Q: The target is a response regulator receiver protein from Verrucomicrobiota: MEHQADPAKQRHVLVVDDNAELALAFREALQLHGYEASVAMNGVQALKIVMQTKVDAILCELTMPQLDGDMFFNTLQRVRPALSRRFIFVTGNAGKPKYEPFLKNSSCPVLYKPVSADNLLITVAGLFTASVDNQTQGTRECSSNESQV

The starting minibinder is: SKEELIEEKKRIKRNIKNLKKVLKELEKKLDDDDDDDDDDDDDDDDDDDLRDAVIALKAFIKELQYKLKKLEAQ

The predicted pose of the binder on its target:
Amino acid sequence: MEHQADPAKQRHVLVVDDNAELALAFREALQLHGYEASVAMNGVQALKIVMQTKVDAILCELTMPQLDGDMFFNTLQRVRPALSRRFIFVTGNAGKPKYEPFLKNSSCPVLYKPVSADNLLITVAGLFTASVDNQTQGTRECSSNESQV
Amino acid sequence: SKEELIEEKKRIKRNIKNLKKVLKELEKKLDDDDDDDDDDDDDDDDDDDLRDAVIALKAFIKELQYKLKKLEAQ
């Protein structure tokens, strides 16, 4: 019995969705699979949680009526840049064409409703392995396109 | 179009208002922290992260205010 760091290593996922029933369902699915999970009903509440609590990933409804999903993401890029790279958008199919340029520019994973628990969990787990890819080099994001090998 | 411009101005104003709400609450938390130890801020990494985030939030709000001013000048 040598697990003294498991509680400090548990990943915390914040679910941002103004549909309370759906947000709680995502939270329950995450909790059943070893994540700590919180819910925010809008982007203002989500920002308060992010600024006051350690959050490791965000699952955020793109089409919320209150705070624009792009504005919330853009805010996070400024105040919590590392967290903005562990951000998943959730969207219904109705809003997909309008937000396609934004979603492409964000480079974030996108889950289209209805979201299965398997897809949710695979995508969330991928965020934490994708950070290793990010650490390897910035050239994967084309942040430096210098004509060197 | 004129309607798209009006809607974008309204959207930016609303976002600024919401972000200022968050900023005010976070500044209050920093004020409470500031009561006893402004010389300990470089070894409290959680407090330093919050202070840095508040500075970044203030800068982003100013950026949005500038964007709004530019749109209103059109």

All structures and outcomes here are computed predictions, untested by experiment.

The first mutant combines p.Leu57Phe and p.Phe60Leu in the binder's second helix. Leu57 grazes the target's Thr75 and Val79, while Phe60 rests on Met71, Asn74, Thr75 and Arg78. Is the pair neutral for binding?

A: No, it's predicted to be detrimental, so the starting design remains the incumbent. Phe57 packs against the target's Leu47, Thr75 and Val79, but Leu60 loses Asn74 and Arg78, and binder Ala56 leaves Val79. The ring at 60 may cover that surface better.

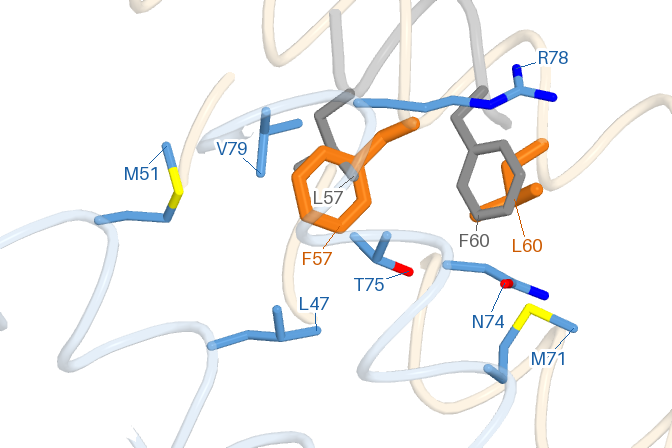
The p.Phe60Leu and p.Leu57Phe substitutions near target Leu47, Met71, Thr75 and Arg78, with old side chains gray, new ones orange and target residues blue. Here and below, any dashes link polar atoms that lie close in one sampled model; only those that persist from model to model count as bonds in the text.

Q: Binder Ala56 sits against the target's Val79. What's p.Ala56Met likely to do to binding?

A: It's predicted to diminish it greatly. Methionine reaches Arg78 as well as Val79, so the contacts don't explain the drop. Space may be tight there.

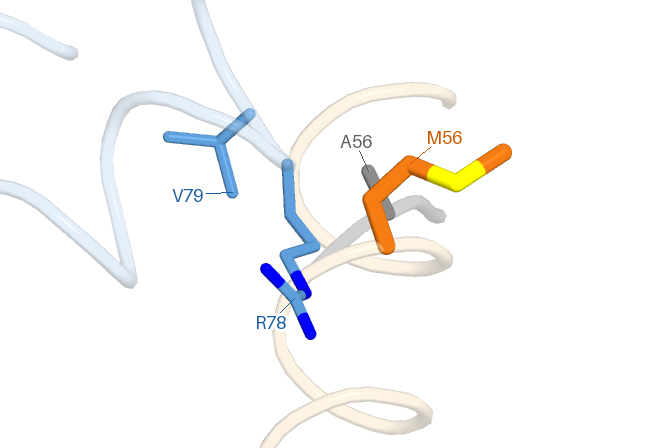
The p.Ala56Met substitution beside target Arg78 and Val79.

Q: Take p.Arg14Leu, p.Val22Phe, p.Asp49Arg and p.Phe60Tyr. On the target, Arg14 touches Gln66; Val22 meets Val44, Leu47 and Lys48; Asp49 brushes Arg80; and Phe60 covers Met71, Asn74, Thr75 and Arg78. Would this mutant hold on more firmly?

A: No, about as firmly in the model, so the incumbent stays. Leu14 keeps Gln66, Phe22 lies on Leu47 and Met51, and Tyr60 gives up Met71 but hydrogen-bonds to Asn74. Arg49 puts positive charge near Arg80. Gains and losses may cancel.

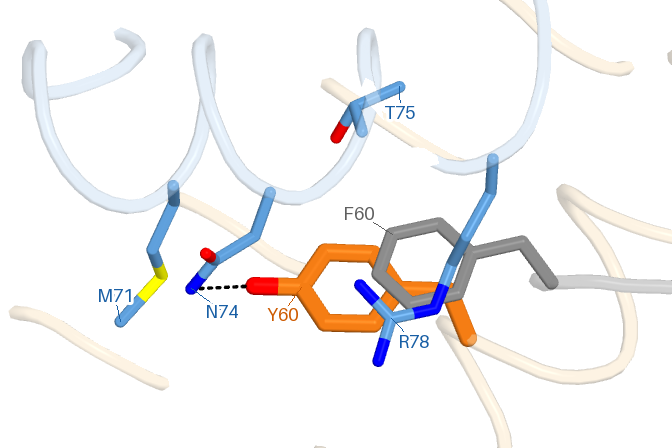
The p.Phe60Tyr substitution among target Met71, Asn74, Thr75 and Arg78.

Q: Is p.Leu57Gln neutral, where the binder's leucine only skims target Thr75 and Val79?

A: No, it's predicted to be severely detrimental, with no reliable bound arrangement. A polar amide probably suits this greasy spot poorly.

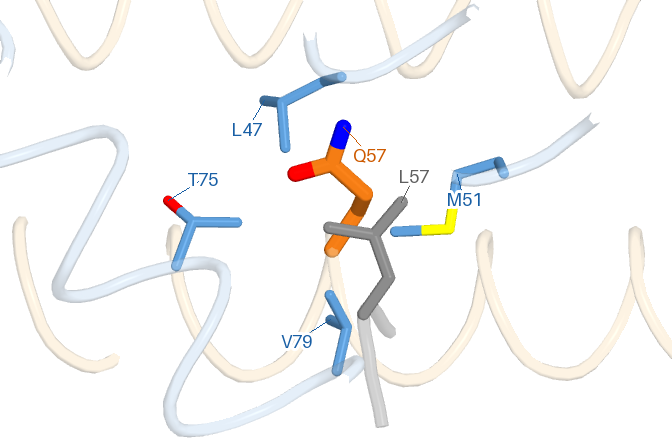
The p.Leu57Gln substitution near target Leu47, Met51, Thr75 and Val79.

Q: What are p.Asp49Trp and p.Phe60Asp likely to do? Asp49 grazes the target's Arg80, and Phe60 spans its surface from Met71 to Arg78.

A: They're expected to weaken binding sharply; the model cannot place the binder with confidence. Trading a broad ring for a small charged group could be costly, though the tryptophan may contribute.

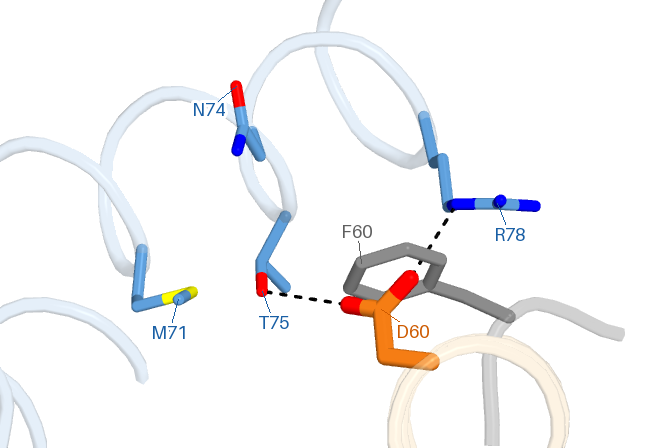
The p.Phe60Asp substitution among target Met71, Asn74, Thr75 and Arg78.

Q: Binder Val54 has no consistent target partner, and Leu57 lightly touches Thr75 and Val79. Would p.Val54Phe with p.Leu57Tyr give a firmer hold?

A: No, a far weaker one is predicted, with no dependable docking. The added rings may crowd the interface or the binder's own helices.

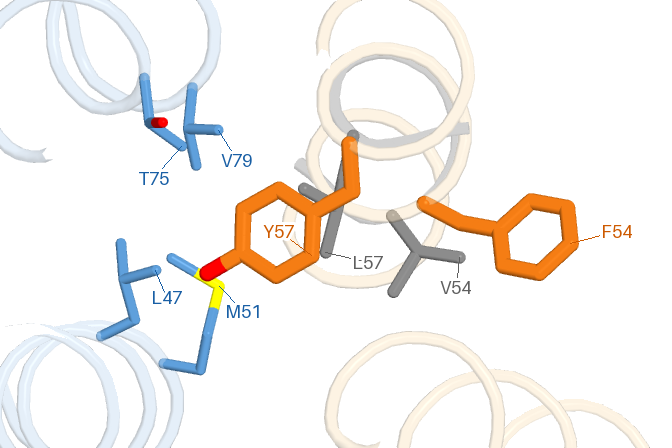
The p.Leu57Tyr and p.Val54Phe substitutions near target Leu47, Met51, Thr75 and Val79.

Q: In the binder's first helix, Leu19 rests on target Thr75, and Glu25 forms a salt bridge with target Lys48. Are p.Leu19Ile and p.Glu25Arg neutral together?

A: No, they're computed to be very detrimental, leaving the placement uncertain. Arginine would face a like charge, and isoleucine branches closer to the backbone; either could matter.

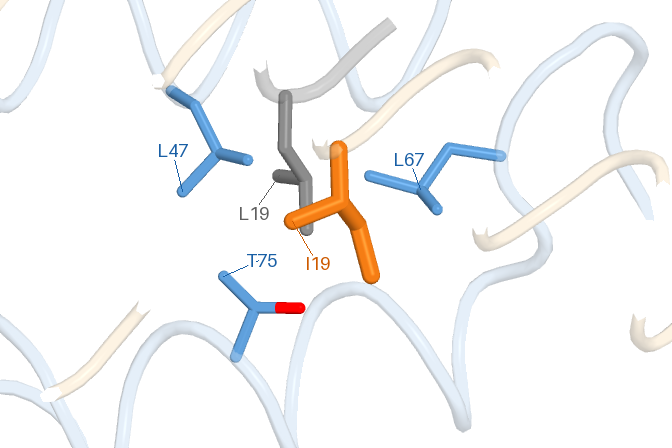
The p.Leu19Ile substitution near target Leu47, Leu67 and Thr75.

Q: What about p.Arg11Leu, p.Glu25Met, p.Leu26Lys and p.Phe60Met? Arg11 pairs with the target's Asp68 and Asp70, Glu25 with Lys48, Leu26 packs against Met51, and Phe60 lies across Thr75 and its neighbors.

A: They greatly diminish predicted binding, and no trustworthy complex emerges. Removing salt bridges and a ring while putting charge beside Met51 offers several plausible causes.

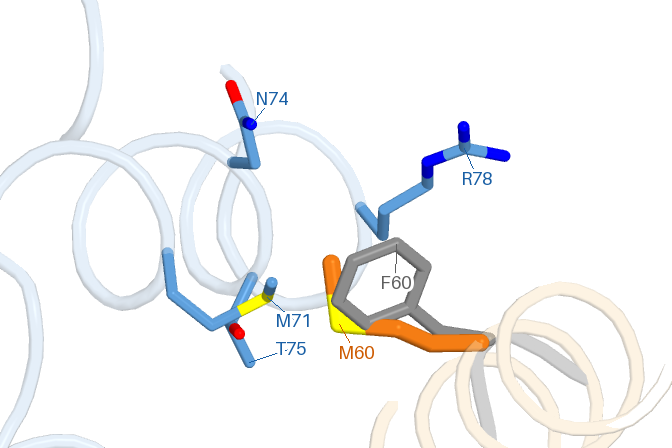
The p.Phe60Met substitution, laid onto the incumbent's pose, with target Met71, Asn74, Thr75 and Arg78.

Q: Binder Ala53 touches the target's Met51 and Val79. Would p.Ala53Met hold on more firmly?

A: Yes, more firmly by prediction, and this mutant becomes the incumbent. Met53 keeps those partners and reaches Arg80, while binder Leu57 now meets Met51. The flexible nonpolar chain probably fills space that alanine leaves empty.

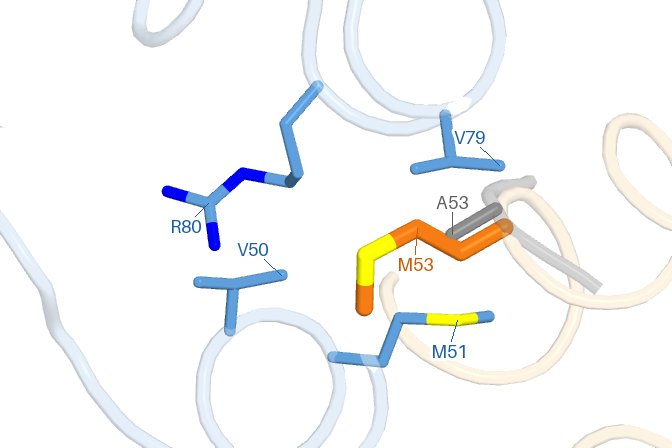
The p.Ala53Met substitution among target Val50, Met51, Val79 and Arg80.

Q: Are p.Val22Trp and p.Leu26Phe neutral? Val22 nestles against the target's Val44, Leu47 and Lys48, and Leu26 against Met51 and Gln52.

A: No, they're predicted to be highly detrimental, with no convincing fit. An earlier mutant tolerates phenylalanine at 22, but tryptophan plus a neighboring ring may be too bulky.

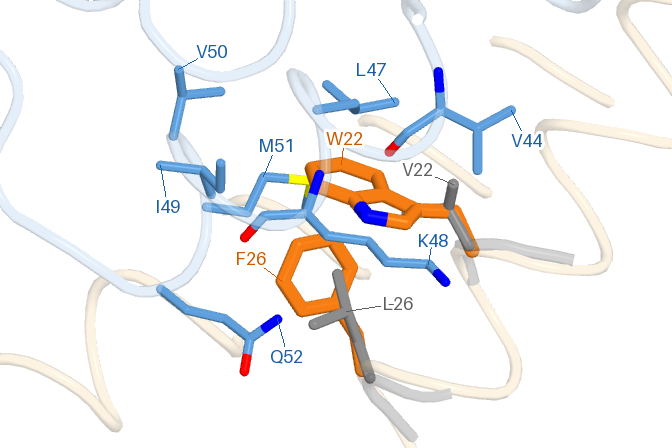
The p.Val22Trp and p.Leu26Phe substitutions, laid onto the incumbent's pose, near target Val44, Leu47, Lys48 and Met51.

Q: Consider p.Asn15Gly, p.Val22Glu, p.Met53Ser and p.Glu63Arg. On the target, Asn15 touches Leu67 and Met71, Val22 the Leu47 patch, Met53 the stretch formed by Met51, Val79 and Arg80, and Glu63 pairs with Arg78. What's the likely effect?

A: Much weaker binding is predicted, without a settled position on the target. Lost nonpolar packing and repulsion from Arg78 are both plausible, but cannot be separated.

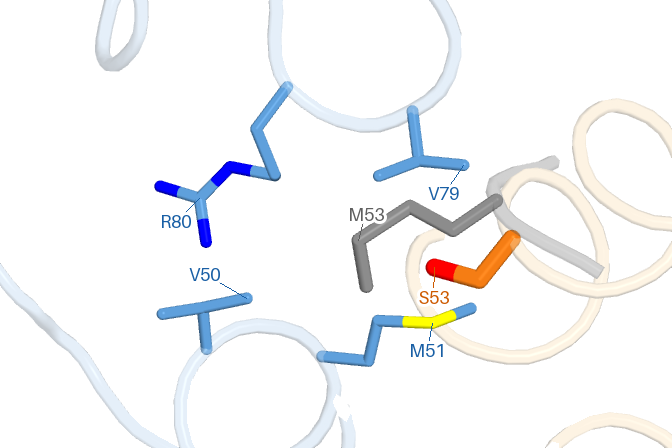
The p.Met53Ser substitution, laid onto the incumbent's pose, with target Val50, Met51, Val79 and Arg80.

Q: Binder Arg14 only brushes target Gln66, while Asn18 touches Val44 and Gln66 and hydrogen-bonds to the latter's backbone. Would p.Arg14Lys with p.Asn18Gly hold more firmly?

A: Yes, the model expects so, and both carry forward. Lys14 forms a salt bridge with Asp68, packs against Gln66 and hydrogen-bonds to Met64's backbone. Gly18 makes little contact, but binder Asn15 gains hydrogen bonds to Asp68. The helix may settle closer to this target loop, although some packing on Lys48, Met51 and Gln52 is lost.

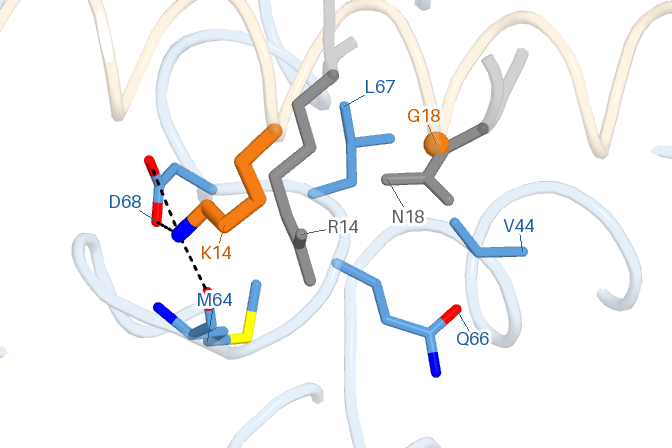
The p.Asn18Gly and p.Arg14Lys substitutions near target Val44, Met64, Gln66 and Asp68.

Q: Is p.Asn15Phe with p.Glu63Leu neutral? Asn15 hydrogen-bonds to the target's Asp68 and touches Leu67 and Met71; Glu63 pairs with Arg78.

A: No, it's predicted to be strongly detrimental, and the binder finds no clear placement. Neither replacement can make those polar links, which probably matters.

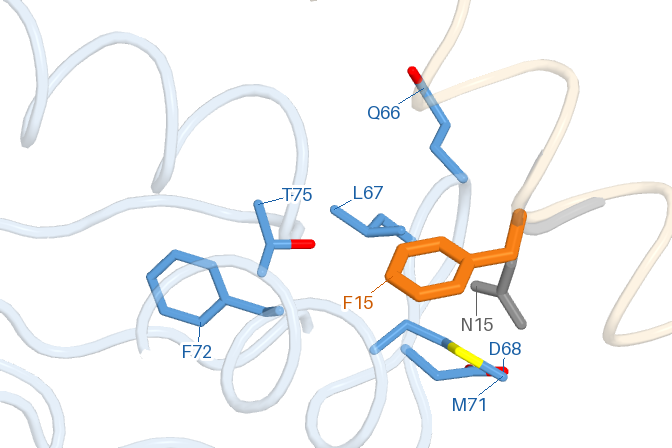
The p.Asn15Phe substitution, laid onto the incumbent's pose, near target Leu67, Asp68 and Met71.

Q: What are p.Arg11Lys, p.Ile12Leu, p.Phe60His and p.Leu64Val likely to do? Arg11 pairs with the target's Asp68 and Asp70 but lies near Lys98. Ile12 has no regular partner, Phe60 covers Asn74, Thr75 and Arg78, and Leu64 touches Met71.

A: They're predicted to enhance binding, and all four enter the incumbent. Lys11 keeps the salt bridges without the close approach to Lys98. His60 retains the ring's packing and hydrogen-bonds to Thr75. Val64 still touches Met71, which Leu12 grazes and binder Leu19 now joins. Less repulsion and the new hydrogen bond may help, but no substitution is isolated.

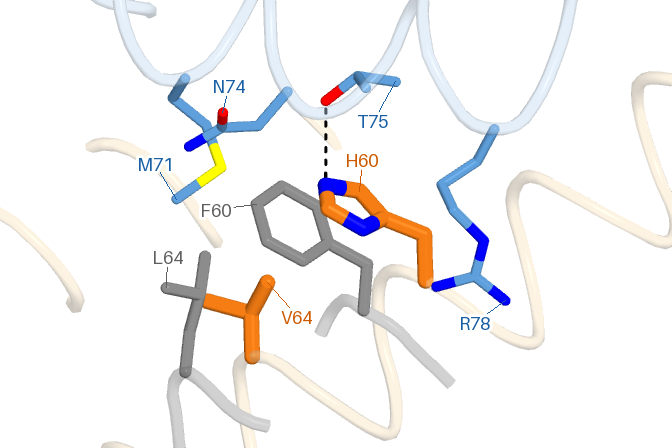
The p.Phe60His and p.Leu64Val substitutions among target Met71, Asn74, Thr75 and Arg78.

Q: Binder Lys29 leans on the target's Gln52. Would p.Lys29Arg tighten the hold?

A: No, the predicted hold is about the same, and lysine stays. Arginine adds a hydrogen bond to Gln52, perhaps worth little at an edge where water competes.

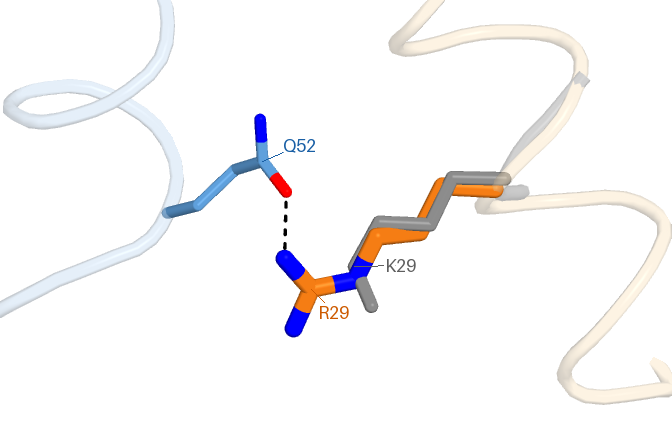
The p.Lys29Arg substitution beside target Gln52.

Q: Binder Asn15 touches target Leu67 and Met71 and hydrogen-bonds to Asp68's backbone. Is p.Asn15Met neutral?

A: No, it's computed to be very detrimental. Methionine keeps the packing but loses the hydrogen bond, and binder Leu19 and Val64 come off Met71. Asparagine's compact amide appears to anchor this region, consistent with the glycine and phenylalanine mutants.

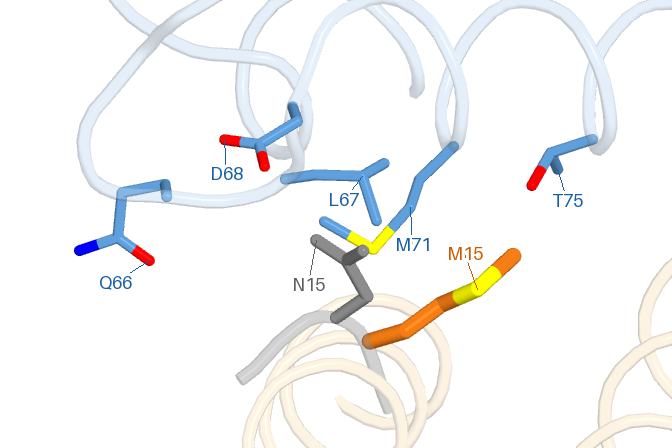
The p.Asn15Met substitution near target Leu67, Asp68 and Met71.

Q: What's p.Val22Asn likely to do, with the binder's valine set against target Val44, Leu47 and Lys48?

A: It's expected to diminish binding greatly; no credible complex forms. The residues are similar in size, so polarity against a nonpolar patch is the probable cause.

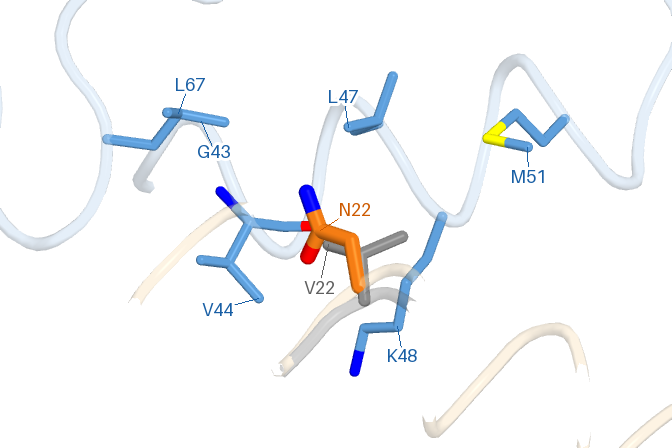
The p.Val22Asn substitution, laid onto the incumbent's pose, near target Val44, Leu47 and Lys48.

Q: Would p.Glu7Thr, p.Lys21Ser, p.Val22Ala and p.Leu50Ile give a firmer hold? Glu7 pairs with the target's Lys98, Lys21 touches Val44 and hydrogen-bonds to Gln66, Val22 covers Val44, Leu47 and Lys48, and Leu50 meets Met51.

A: No, a looser one is predicted, so the incumbent stays. Thr7 and Ile50 have no lasting contact, Ser21 just skims Val44, and Ala22 keeps only Leu47. These losses probably add up.

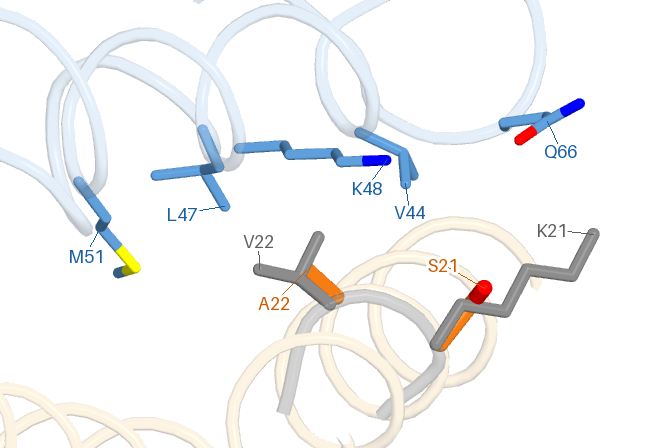
The p.Val22Ala and p.Lys21Ser substitutions near target Val44, Leu47, Lys48 and Gln66.

Q: Which design is best overall?

A: The one carrying p.Arg11Lys, p.Ile12Leu, p.Arg14Lys, p.Asn18Gly, p.Ala53Met, p.Phe60His and p.Leu64Val. It is predicted to bind far better than the start, with a confidently modelled interface.

Its sequence is: SKEELIEEKKKLKKNIKGLKKVLKELEKKLDDDDDDDDDDDDDDDDDDDLRDMVIALKAHIKEVQYKLKKLEAQ

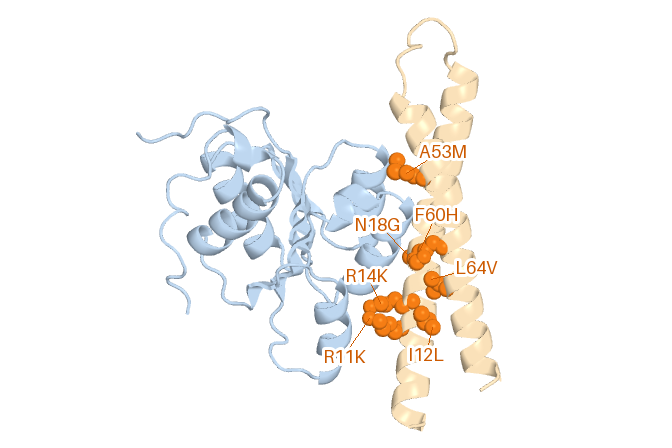
The final complex, with the target pale blue, the binder pale orange and side chains that differ from the start as orange spheres.

Q: What does this target want from a binder?

A: The predictions favor nonpolar side chains at binder positions 19, 22, 26, 50, 53 and 57, over the target's Val44, Leu47, Met51, Met71, Thr75 and Val79. Methionine at 53 is the only gain shown by a lone substitution, whereas 56 does better as alanine. Position 60 appears to prefer a ring, with histidine also bonding to Thr75.

Around that core, they favor Asn15 bonding to the target's Asp68 backbone, lysines at binder positions 11 and 14 facing the Asp68 and Asp70 patch, and glutamates at 7, 25 and 63 opposite target Lys98, Lys48 and Arg78. Those charge preferences rest on combined substitutions and are less certain.

They argue against polar residues at binder positions 22 and 57, replacing Asn15, reversing paired charges, and adding bulky rings side by side.